Researcher: The target is the DNA repair protein RadA from Gammaproteobacteria, possibly just one domain: MWRPTADLAVLAAIISSLRNKALPRDWVLFGEVGLTGEIRPVQAGEERIRDASKHGFSHAIVPAANAPRKPLKGMKVTAVKHLSEVISALREAAI

The starting binder is a nanobody: DVQLQASGGGSVQAGGSLRLSCVASQNILNFLPMGWYRQVPGSQRERVALILGDFTEYAGSVEGRFTISRDNAKNSIYLQMNNLKPEDSAVYYCRAYSRGSYWGQGTQVTVSS

Modelled complex:
């Protein structure tokens, strides 16, 4: 079944390429991006964030609805609701 | 399967303008990110522009000169290229960012000084 959304990780990679600035290797990004830029949660998103923290990722940019309720040791979680917030987070990291 | 056909290329003097068009064989342009790429012989294709809904982004080398847009009624995206420079000469391709996209033939843009 097709979903009328885009993969946030794919979009971030395209933006990184357009700006010629590499994404940090210890970042994880996921989410479904709707046509108006809204960021939708994904199935098992909180588990993905916890797994990423165990594998040495230091930063997660994820849907607000998937954000863990408790802070994760050694990982910054940026909870986003709109693509504009993702763009802002990328710019803060000089991407 | 989706087929994308780019057109509108041609030869123009530096400082001129061209408008590229890309029409899809199926009505999917609303649901997927779309983009323009270009390729100079002997080089890798480079991304030029991205559109998803109202969000757009551009390569730094074309920012302020190129504008990507979409017309859903015509199942098309466009690239308006203003103030063209010789370094913009390339074959231009459009793409849908999905697993099944077919690139199709590109359209040649040649800018002479």
């Amino acid at each position: 079944m097709w979903r009328p959304t885009a993969d946030l990780a794919v979009l971030a990679a395209i933006i990184s390429s357009l700006r010629n600035k590499a994404l940090p290797r210890d970042w994880v990004l996921f989410g479904e991006v709707g046509l108006t830029g809204e960021i939708r949660p994904v199935q098992a998103g909180e588990e993905r964030i916890r797994d990423a923290s165990k594998h040495g990722f230091s930063h997660a940019i994820v849907p607000a609805a998937n954000a863990p309720r408790k802070p994760l040791k050694g990982m910054k979680v940026t909870a986003v609701k709109h693509l504009s917030e993702v763009i802002s987070a990328l710019r803060e990291a000089a991407i | 399967d989706v087929q994308l056909q780019a057109s509108g290329g041609g030869s123009v003097q530096a400082g001129g303008s061209l408008r590229l068009s890309c029409v899809a064989s199926q009505n999917i342009l609303n649901f997927l990110p779309m983009g323009w790429y270009r390729q100079v012989p002997g080089s890798q294709r480079e991304r030029v522009a991205l559109i998803l809904g109202d969000f757009t982004e551009y390569a730094g080398s074309v920012e302020g000169r190129f504008t990507i847009s979409r017309d859903n009624a015509k199942n098309s995206i466009y690239l308006q290229m203003n103030n063209l420079k010789p370094e913009d000469s390339a074959v231009y391709y459009c793409r849908a960012y999905s697993r099944g996209s077919y690139w199709g033939q590109g359209t040649q843009v040649t800018v002479s000084s």

What does the site look like?

Modeller: A hydrophobic helical surface, including target Leu11, Ile14, Ile15, Leu18, Leu83 and Ile87, lies beside charged Arg19 and Arg91. The binder meets the target with all three CDR loops and framework Arg47. Numbering is sequential along each chain, not an antibody scheme. All structures and effects here come from comparing computed models, not from measurements.

Researcher: The first round changes binder glutamate 57 to leucine, arginine 99 to aspartate and serine 101 to alanine. Is tighter binding predicted?

Modeller: No, it appears far weaker, with no reliable placement on the target. In CDR2, Glu57 lay against target Leu18 and formed a salt bridge with Arg19, which leucine cannot do. The two CDR3 residues had no stable contacts.

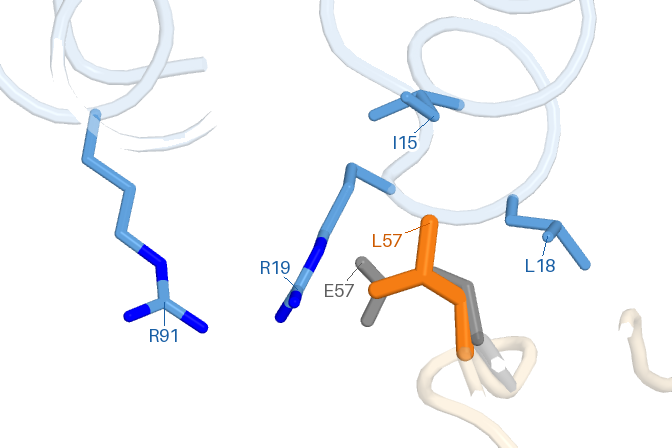
Glutamate 57 to leucine near target Ile15, Leu18, Arg19 and Arg91, with the old side chain gray, the new orange and target residues blue. Dashes in these pictures mark polar contacts in a single prediction; the text follows the consensus of the predictions, so the two can differ.

Researcher: Are asparagine 30 to aspartate and phenylalanine 55 to aspartate likely to hurt?

Modeller: Yes, probably badly, and the binder finds no clear position. Asn30 only grazed target Leu35, while Phe55 covered target Ile15, Leu83 and Ile87. Losing that cover may matter, but the mutations come together.

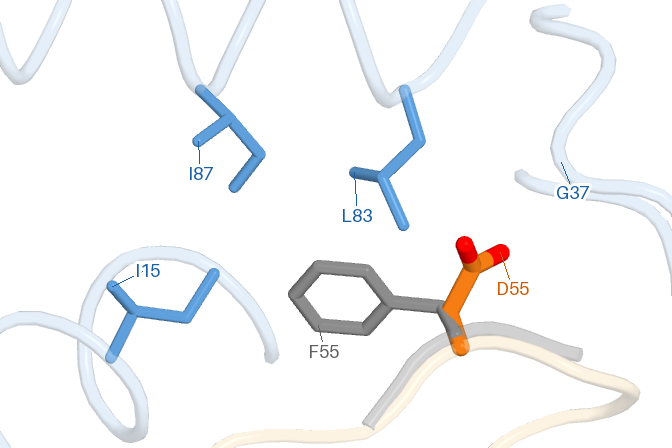
Phenylalanine 55 to aspartate, overlaid on the earlier pose, near target Ile15, Leu83 and Ile87.

Researcher: Do leucine 50 to asparagine, glutamate 57 to tyrosine and tyrosine 58 to valine outperform the starting design?

Modeller: No, they are predicted to underperform greatly, with uncertain docking. Polar asparagine replaces a leucine resting on target Leu11 and Ile14, and position 57 loses its charge. Tyr58 only brushed target Leu18.

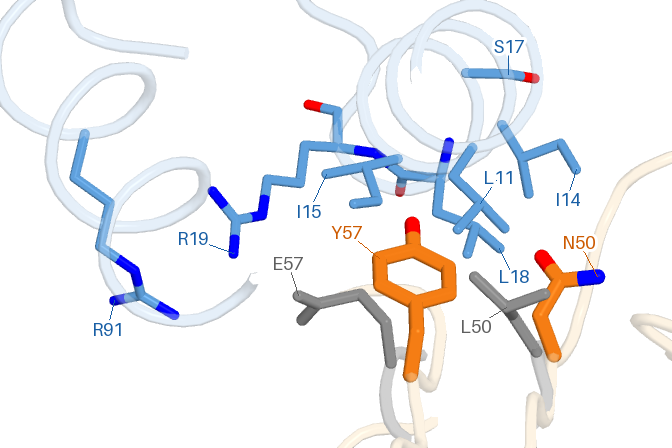
Glutamate 57 to tyrosine and leucine 50 to asparagine, overlaid on the earlier pose, near target Leu11, Ile14, Leu18 and Arg19.

Researcher: Do phenylalanine 31 to tryptophan, aspartate 54 to lysine and phenylalanine 55 to leucine strengthen binding?

Modeller: No, modelled binding gets much weaker and no dependable arrangement emerges. Phe31, in CDR1, sat against target Pro4, and Asp54 had no lasting contact. Positions 31 and 55 stay hydrophobic, so that property alone seems insufficient.

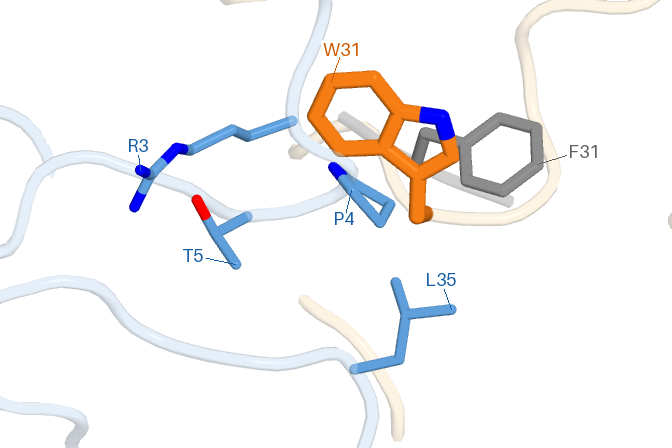
Phenylalanine 31 to tryptophan, overlaid on the earlier pose, near target Arg3, Pro4, Thr5 and Leu35.

Researcher: What is your verdict on phenylalanine 31 to isoleucine, proline 33 to lysine and phenylalanine 55 to isoleucine?

Modeller: A large predicted hindrance, leaving the complex unresolved. Two contacting rings disappear, and lysine brings a charge to where Pro33 met nonpolar target Ala6 and Leu11. Any of these could contribute.

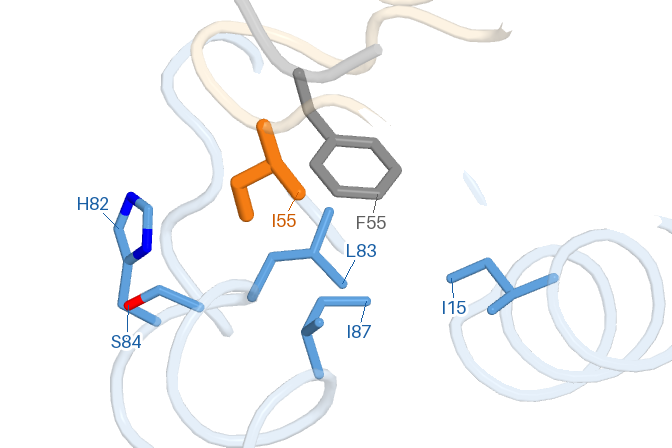
Phenylalanine 55 to isoleucine near target Ile15, Leu83 and Ile87.

Researcher: Are leucine 50 to valine, aspartate 54 to valine and phenylalanine 55 to tyrosine predicted to bind more strongly?

Modeller: No, much more weakly, without a trustworthy pose. Valine at 50 may fall short of target Leu11 and Ile14, and tyrosine adds a hydroxyl beside a greasy patch. The part played by position 54 is unclear.

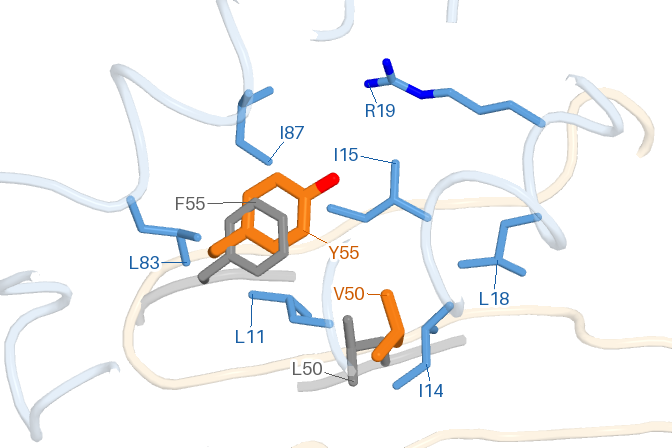
Phenylalanine 55 to tyrosine and leucine 50 to valine near target Leu11, Ile14, Ile15, Leu83 and Ile87.

Researcher: Is glutamate 57 to leucine alone likely to hurt?

Modeller: Yes, it likely hurts greatly, and the binder again fails to settle. This mutation is isolated, so the starting pose plausibly depends on the salt bridge to target Arg19.

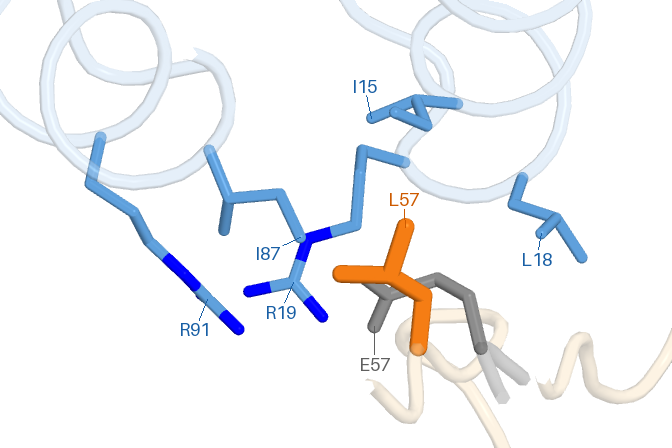
Glutamate 57 to leucine near target Ile15, Leu18, Arg19 and Ile87.

Researcher: Do proline 33 to leucine, phenylalanine 55 to glycine and glutamate 57 to lysine beat the starting design?

Modeller: No, they fall far behind in the prediction, with no convincing placement. Glycine removes the ring that covered target Ile15, Leu83 and Ile87, and lysine could repel target Arg19. Leu33's own effect is obscured.

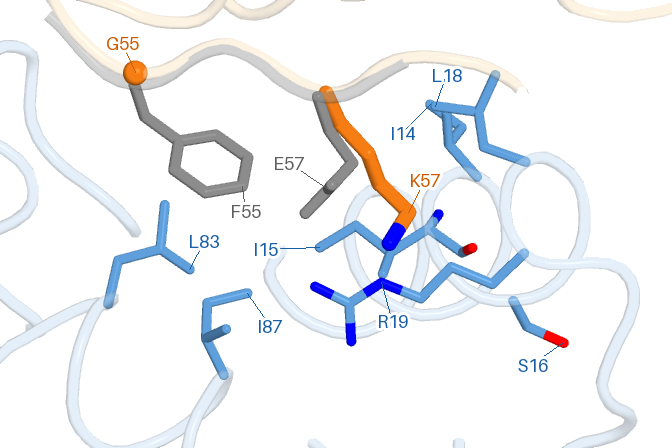
Glutamate 57 to lysine and phenylalanine 55 to glycine, overlaid on the earlier pose, near target Ile15, Arg19, Leu83 and Ile87.

Researcher: Do phenylalanine 31 to threonine, tyrosine 58 to methionine and alanine 59 to phenylalanine strengthen the interaction?

Modeller: No, it is expected to weaken sharply, and the pose is indeterminate. The ring against target Pro4 goes. Tyr58 and Ala59 only skimmed target Leu18, though a bulky residue at 59 might crowd that edge.

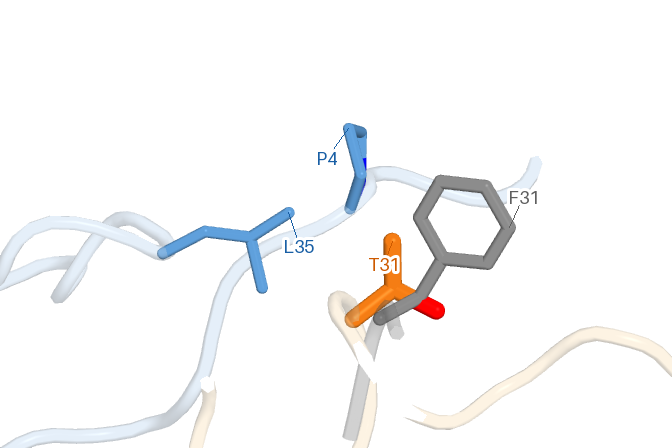
Phenylalanine 31 to threonine, overlaid on the earlier pose, near target Pro4 and Leu35.

Researcher: Are proline 33 to leucine and glutamate 57 to leucine a help, a hindrance or neither?

Modeller: A predicted help, and this becomes the current lead. The binder shifts: Leu33 meets target Ile14 instead of Ala6 and Leu11, and Leu57 trades target Leu18 and Arg19 for Ile15. Binder Leu32, Leu50 and Leu52 gain target Leu35, Leu18 and Leu83, respectively, while contacts with target Pro4 and some others are lost. Since Leu57 alone fared badly, Leu33 apparently enables a pose where hydrophobic contacts compensate for the salt bridge.

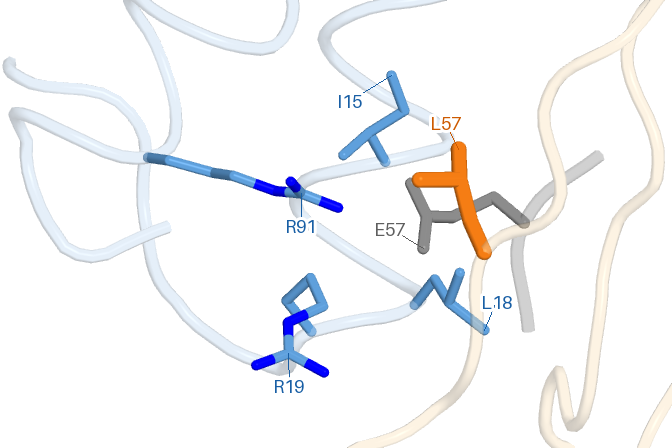
Glutamate 57 to leucine near target Ile15, Leu18, Arg19 and Arg91.

Researcher: Is leucine 29 to threonine predicted to bind more strongly than the current lead?

Modeller: Yes, it appears stronger and is carried forward. Both side chains at this CDR1 position just brush target Leu35, so the contacts don't explain the gain.

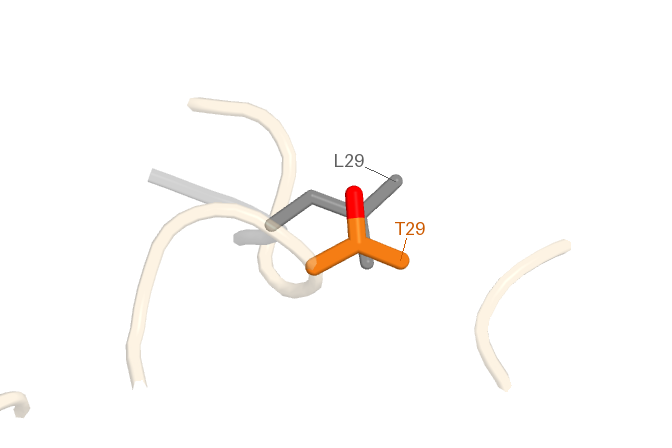
Leucine 29 to threonine, with no target residue close enough to draw.

Researcher: Is arginine 99 to aspartate likely to hurt?

Modeller: Yes, it likely hurts severely, leaving no credible docking. In the current lead, Arg99 lies against target Trp2. Arginine's long side chain suits an aromatic ring, and short aspartate probably cannot replace that contact.

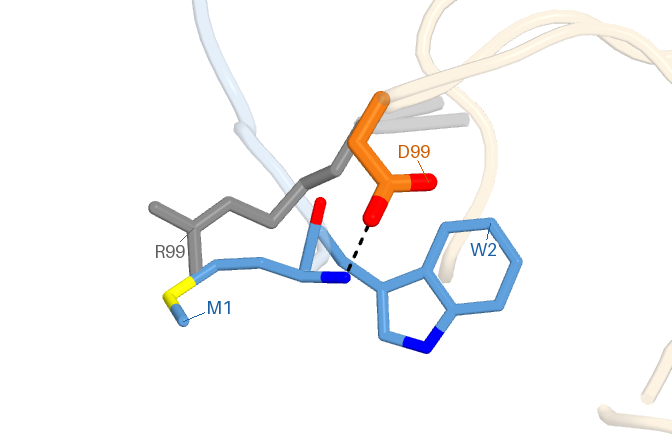
Arginine 99 to aspartate near target Met1 and Trp2.

Researcher: Do leucine 52 to isoleucine and phenylalanine 55 to aspartate outperform the current lead?

Modeller: No, they are predicted to underperform by a wide margin. Position 52 keeps target Leu83 but swaps Leu11 for Ile15. Phe55 covered target Leu83, Ser84 and Ile87, whereas Asp55 retains only Ile87, which may leave the patch too thinly covered.

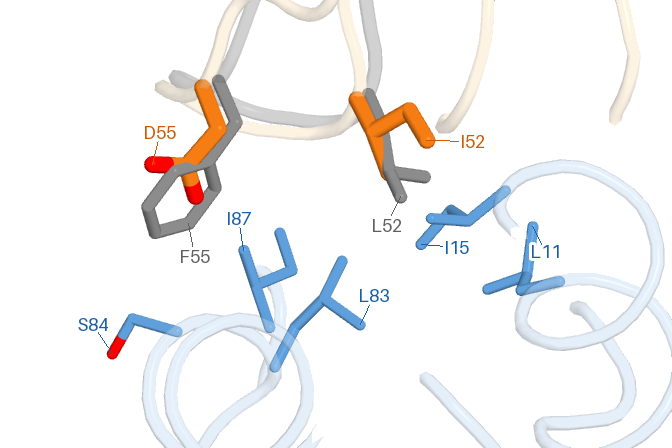
Leucine 52 to isoleucine and phenylalanine 55 to aspartate near target Leu11, Ile15, Leu83 and Ile87.

Researcher: Do leucine 52 to isoleucine, phenylalanine 55 to aspartate and arginine 99 to aspartate strengthen binding?

Modeller: No, computed binding gets weaker, though less drastically. Ile52 and Asp55 behave as in the previous round, Asp99 loses target Trp2, and binder Leu57 moves from target Ile15 to Ile87. Asp99, harmful alone, softens the loss here, so its effect seems to depend on context.

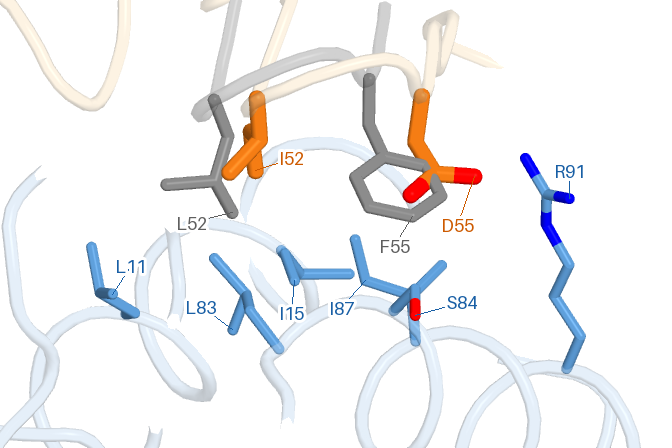
Leucine 52 to isoleucine and phenylalanine 55 to aspartate near target Ile15, Leu83, Ile87 and Arg91.

Researcher: What is your verdict on leucine 50 to phenylalanine and phenylalanine 55 to tryptophan?

Modeller: A major hindrance in the prediction. The pose shifts, position 50 moves from target Leu18 to Ile14, and Trp55 keeps target Leu83 and Ile87 but not Ser84. Binder Leu32 exchanges target Val33 for Thr5 and Ala6, Leu52 loses target Leu83, and framework Glu63 loses its salt bridge to target Arg19. The larger rings may push the binder out of register.

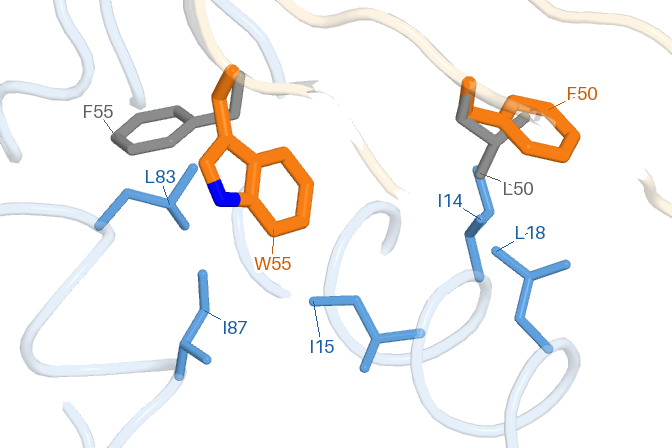
Phenylalanine 55 to tryptophan and leucine 50 to phenylalanine, with the old binder overlaid on the new pose, near target Ile14, Leu18, Leu83 and Ile87.

Researcher: Are phenylalanine 55, tyrosine 97 and arginine 99, all to aspartate, predicted to bind more strongly?

Modeller: Yes, this appears stronger and becomes the current lead. Asp97 reaches target Thr5, where Tyr97 had no stable partner in this pose. Asp55 keeps only target Ile87, and Asp99 gives up target Trp2 and just grazes Arg3. Binder Leu52 gains target Ile87, Leu33 gains Thr5, and Leu32 trades Val33 for Leu83. Compared with the earlier variant carrying Asp55 and Asp99, this one keeps Leu52 and adds Asp97, and either could make the difference.

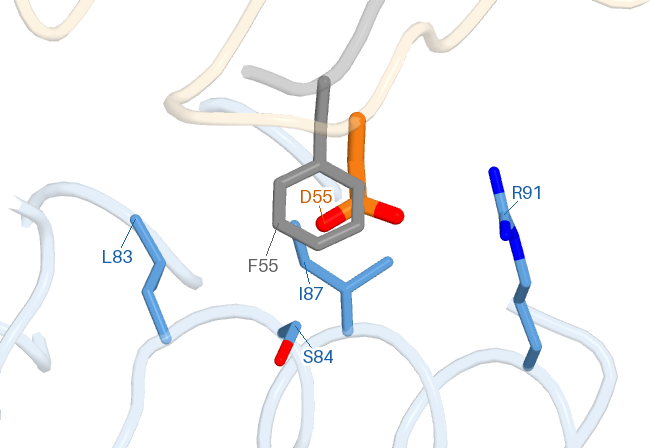
Phenylalanine 55 to aspartate near target Leu83, Ser84, Ile87 and Arg91.

Researcher: Are aspartate 55 to phenylalanine and alanine 59 to isoleucine likely to hurt?

Modeller: Yes, probably a great deal, and the placement becomes unreliable. Asp55 rested on target Ile87, while Ala59 lightly touched target Leu18 and Arg19. The restored ring may no longer fit, or isoleucine may crowd that edge.

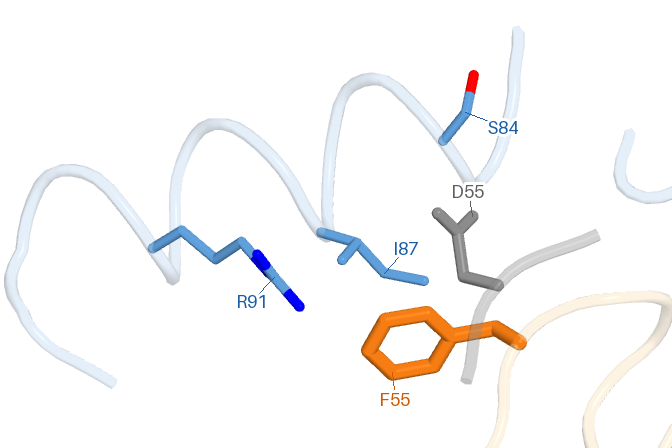
Aspartate 55 to phenylalanine near target Ser84, Ile87 and Arg91.

Researcher: Do glycine 53 to alanine, threonine 56 to isoleucine and serine 98 to glycine outperform the current lead?

Modeller: Yes, they are predicted to, and all three are kept. Ala53 adds light contact with target Thr36, Gly37 and His82. Ile56 preserves a backbone hydrogen bond to target Arg91, and Gly98 brushes target Leu35 as well as Arg3. Binder Leu32 leaves target Leu83 for Thr5, Val33 and Leu35, while Leu33 loses Thr5. The loops may sit more snugly, but no single mutation can be credited.

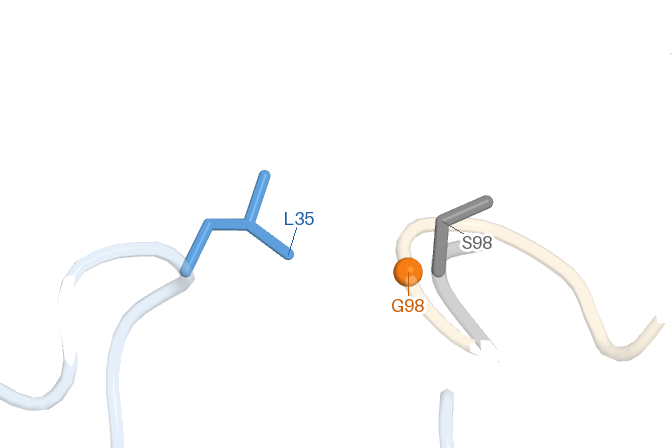
Serine 98 to glycine near target Leu35.

Researcher: Where does that leave the design?

Modeller: That variant is the best overall, with a confidently modelled interface and far better predicted binding than the start: DVQLQASGGGSVQAGGSLRLSCVASQNITNFLLMGWYRQVPGSQRERVALILADDILYAGSVEGRFTISRDNAKNSIYLQMNNLKPEDSAVYYCRADGDGSYWGQGTQVTVSS

It carries Thr29, Leu33, Ala53, Asp55, Ile56, Leu57, Asp97, Gly98 and Asp99.

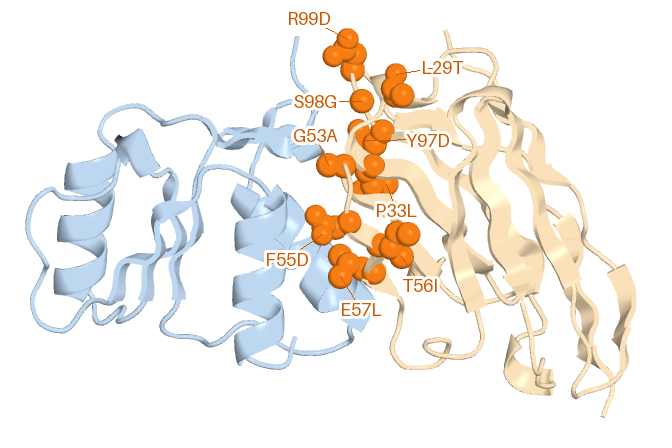
The final complex, with the target pale blue, the binder pale orange and side chains that differ from the start as orange spheres.

Researcher: What does this target want from a binder?

Modeller: The predictions favor aliphatic side chains on its hydrophobic surface: binder Leu52 and Leu57 on target Ile15 and Ile87, Leu50 on Leu18, and Leu32 on Thr5, Val33 and Leu35. Binder Arg47 covers target Ile14 and Leu18 and hydrogen bonds to Ser17.

They also favor polar anchors around that core. Binder Glu63 pairs with target Arg19, Asp97 hydrogen bonds to target Thr5, and the backbones of binder 56 and 58 bond to target Arg91 and Arg19, respectively. Asp55 lies against target Ser84 and Ile87.

They argue against enlarging positions 50 and 55 together, and possibly against bulk at 59, although those mutations never appear alone. Above all, they favor keeping combinations intact: Leu57 helps only alongside Leu33, and Asp55 and Asp99 give a gain only with Asp97 present and Leu52 retained.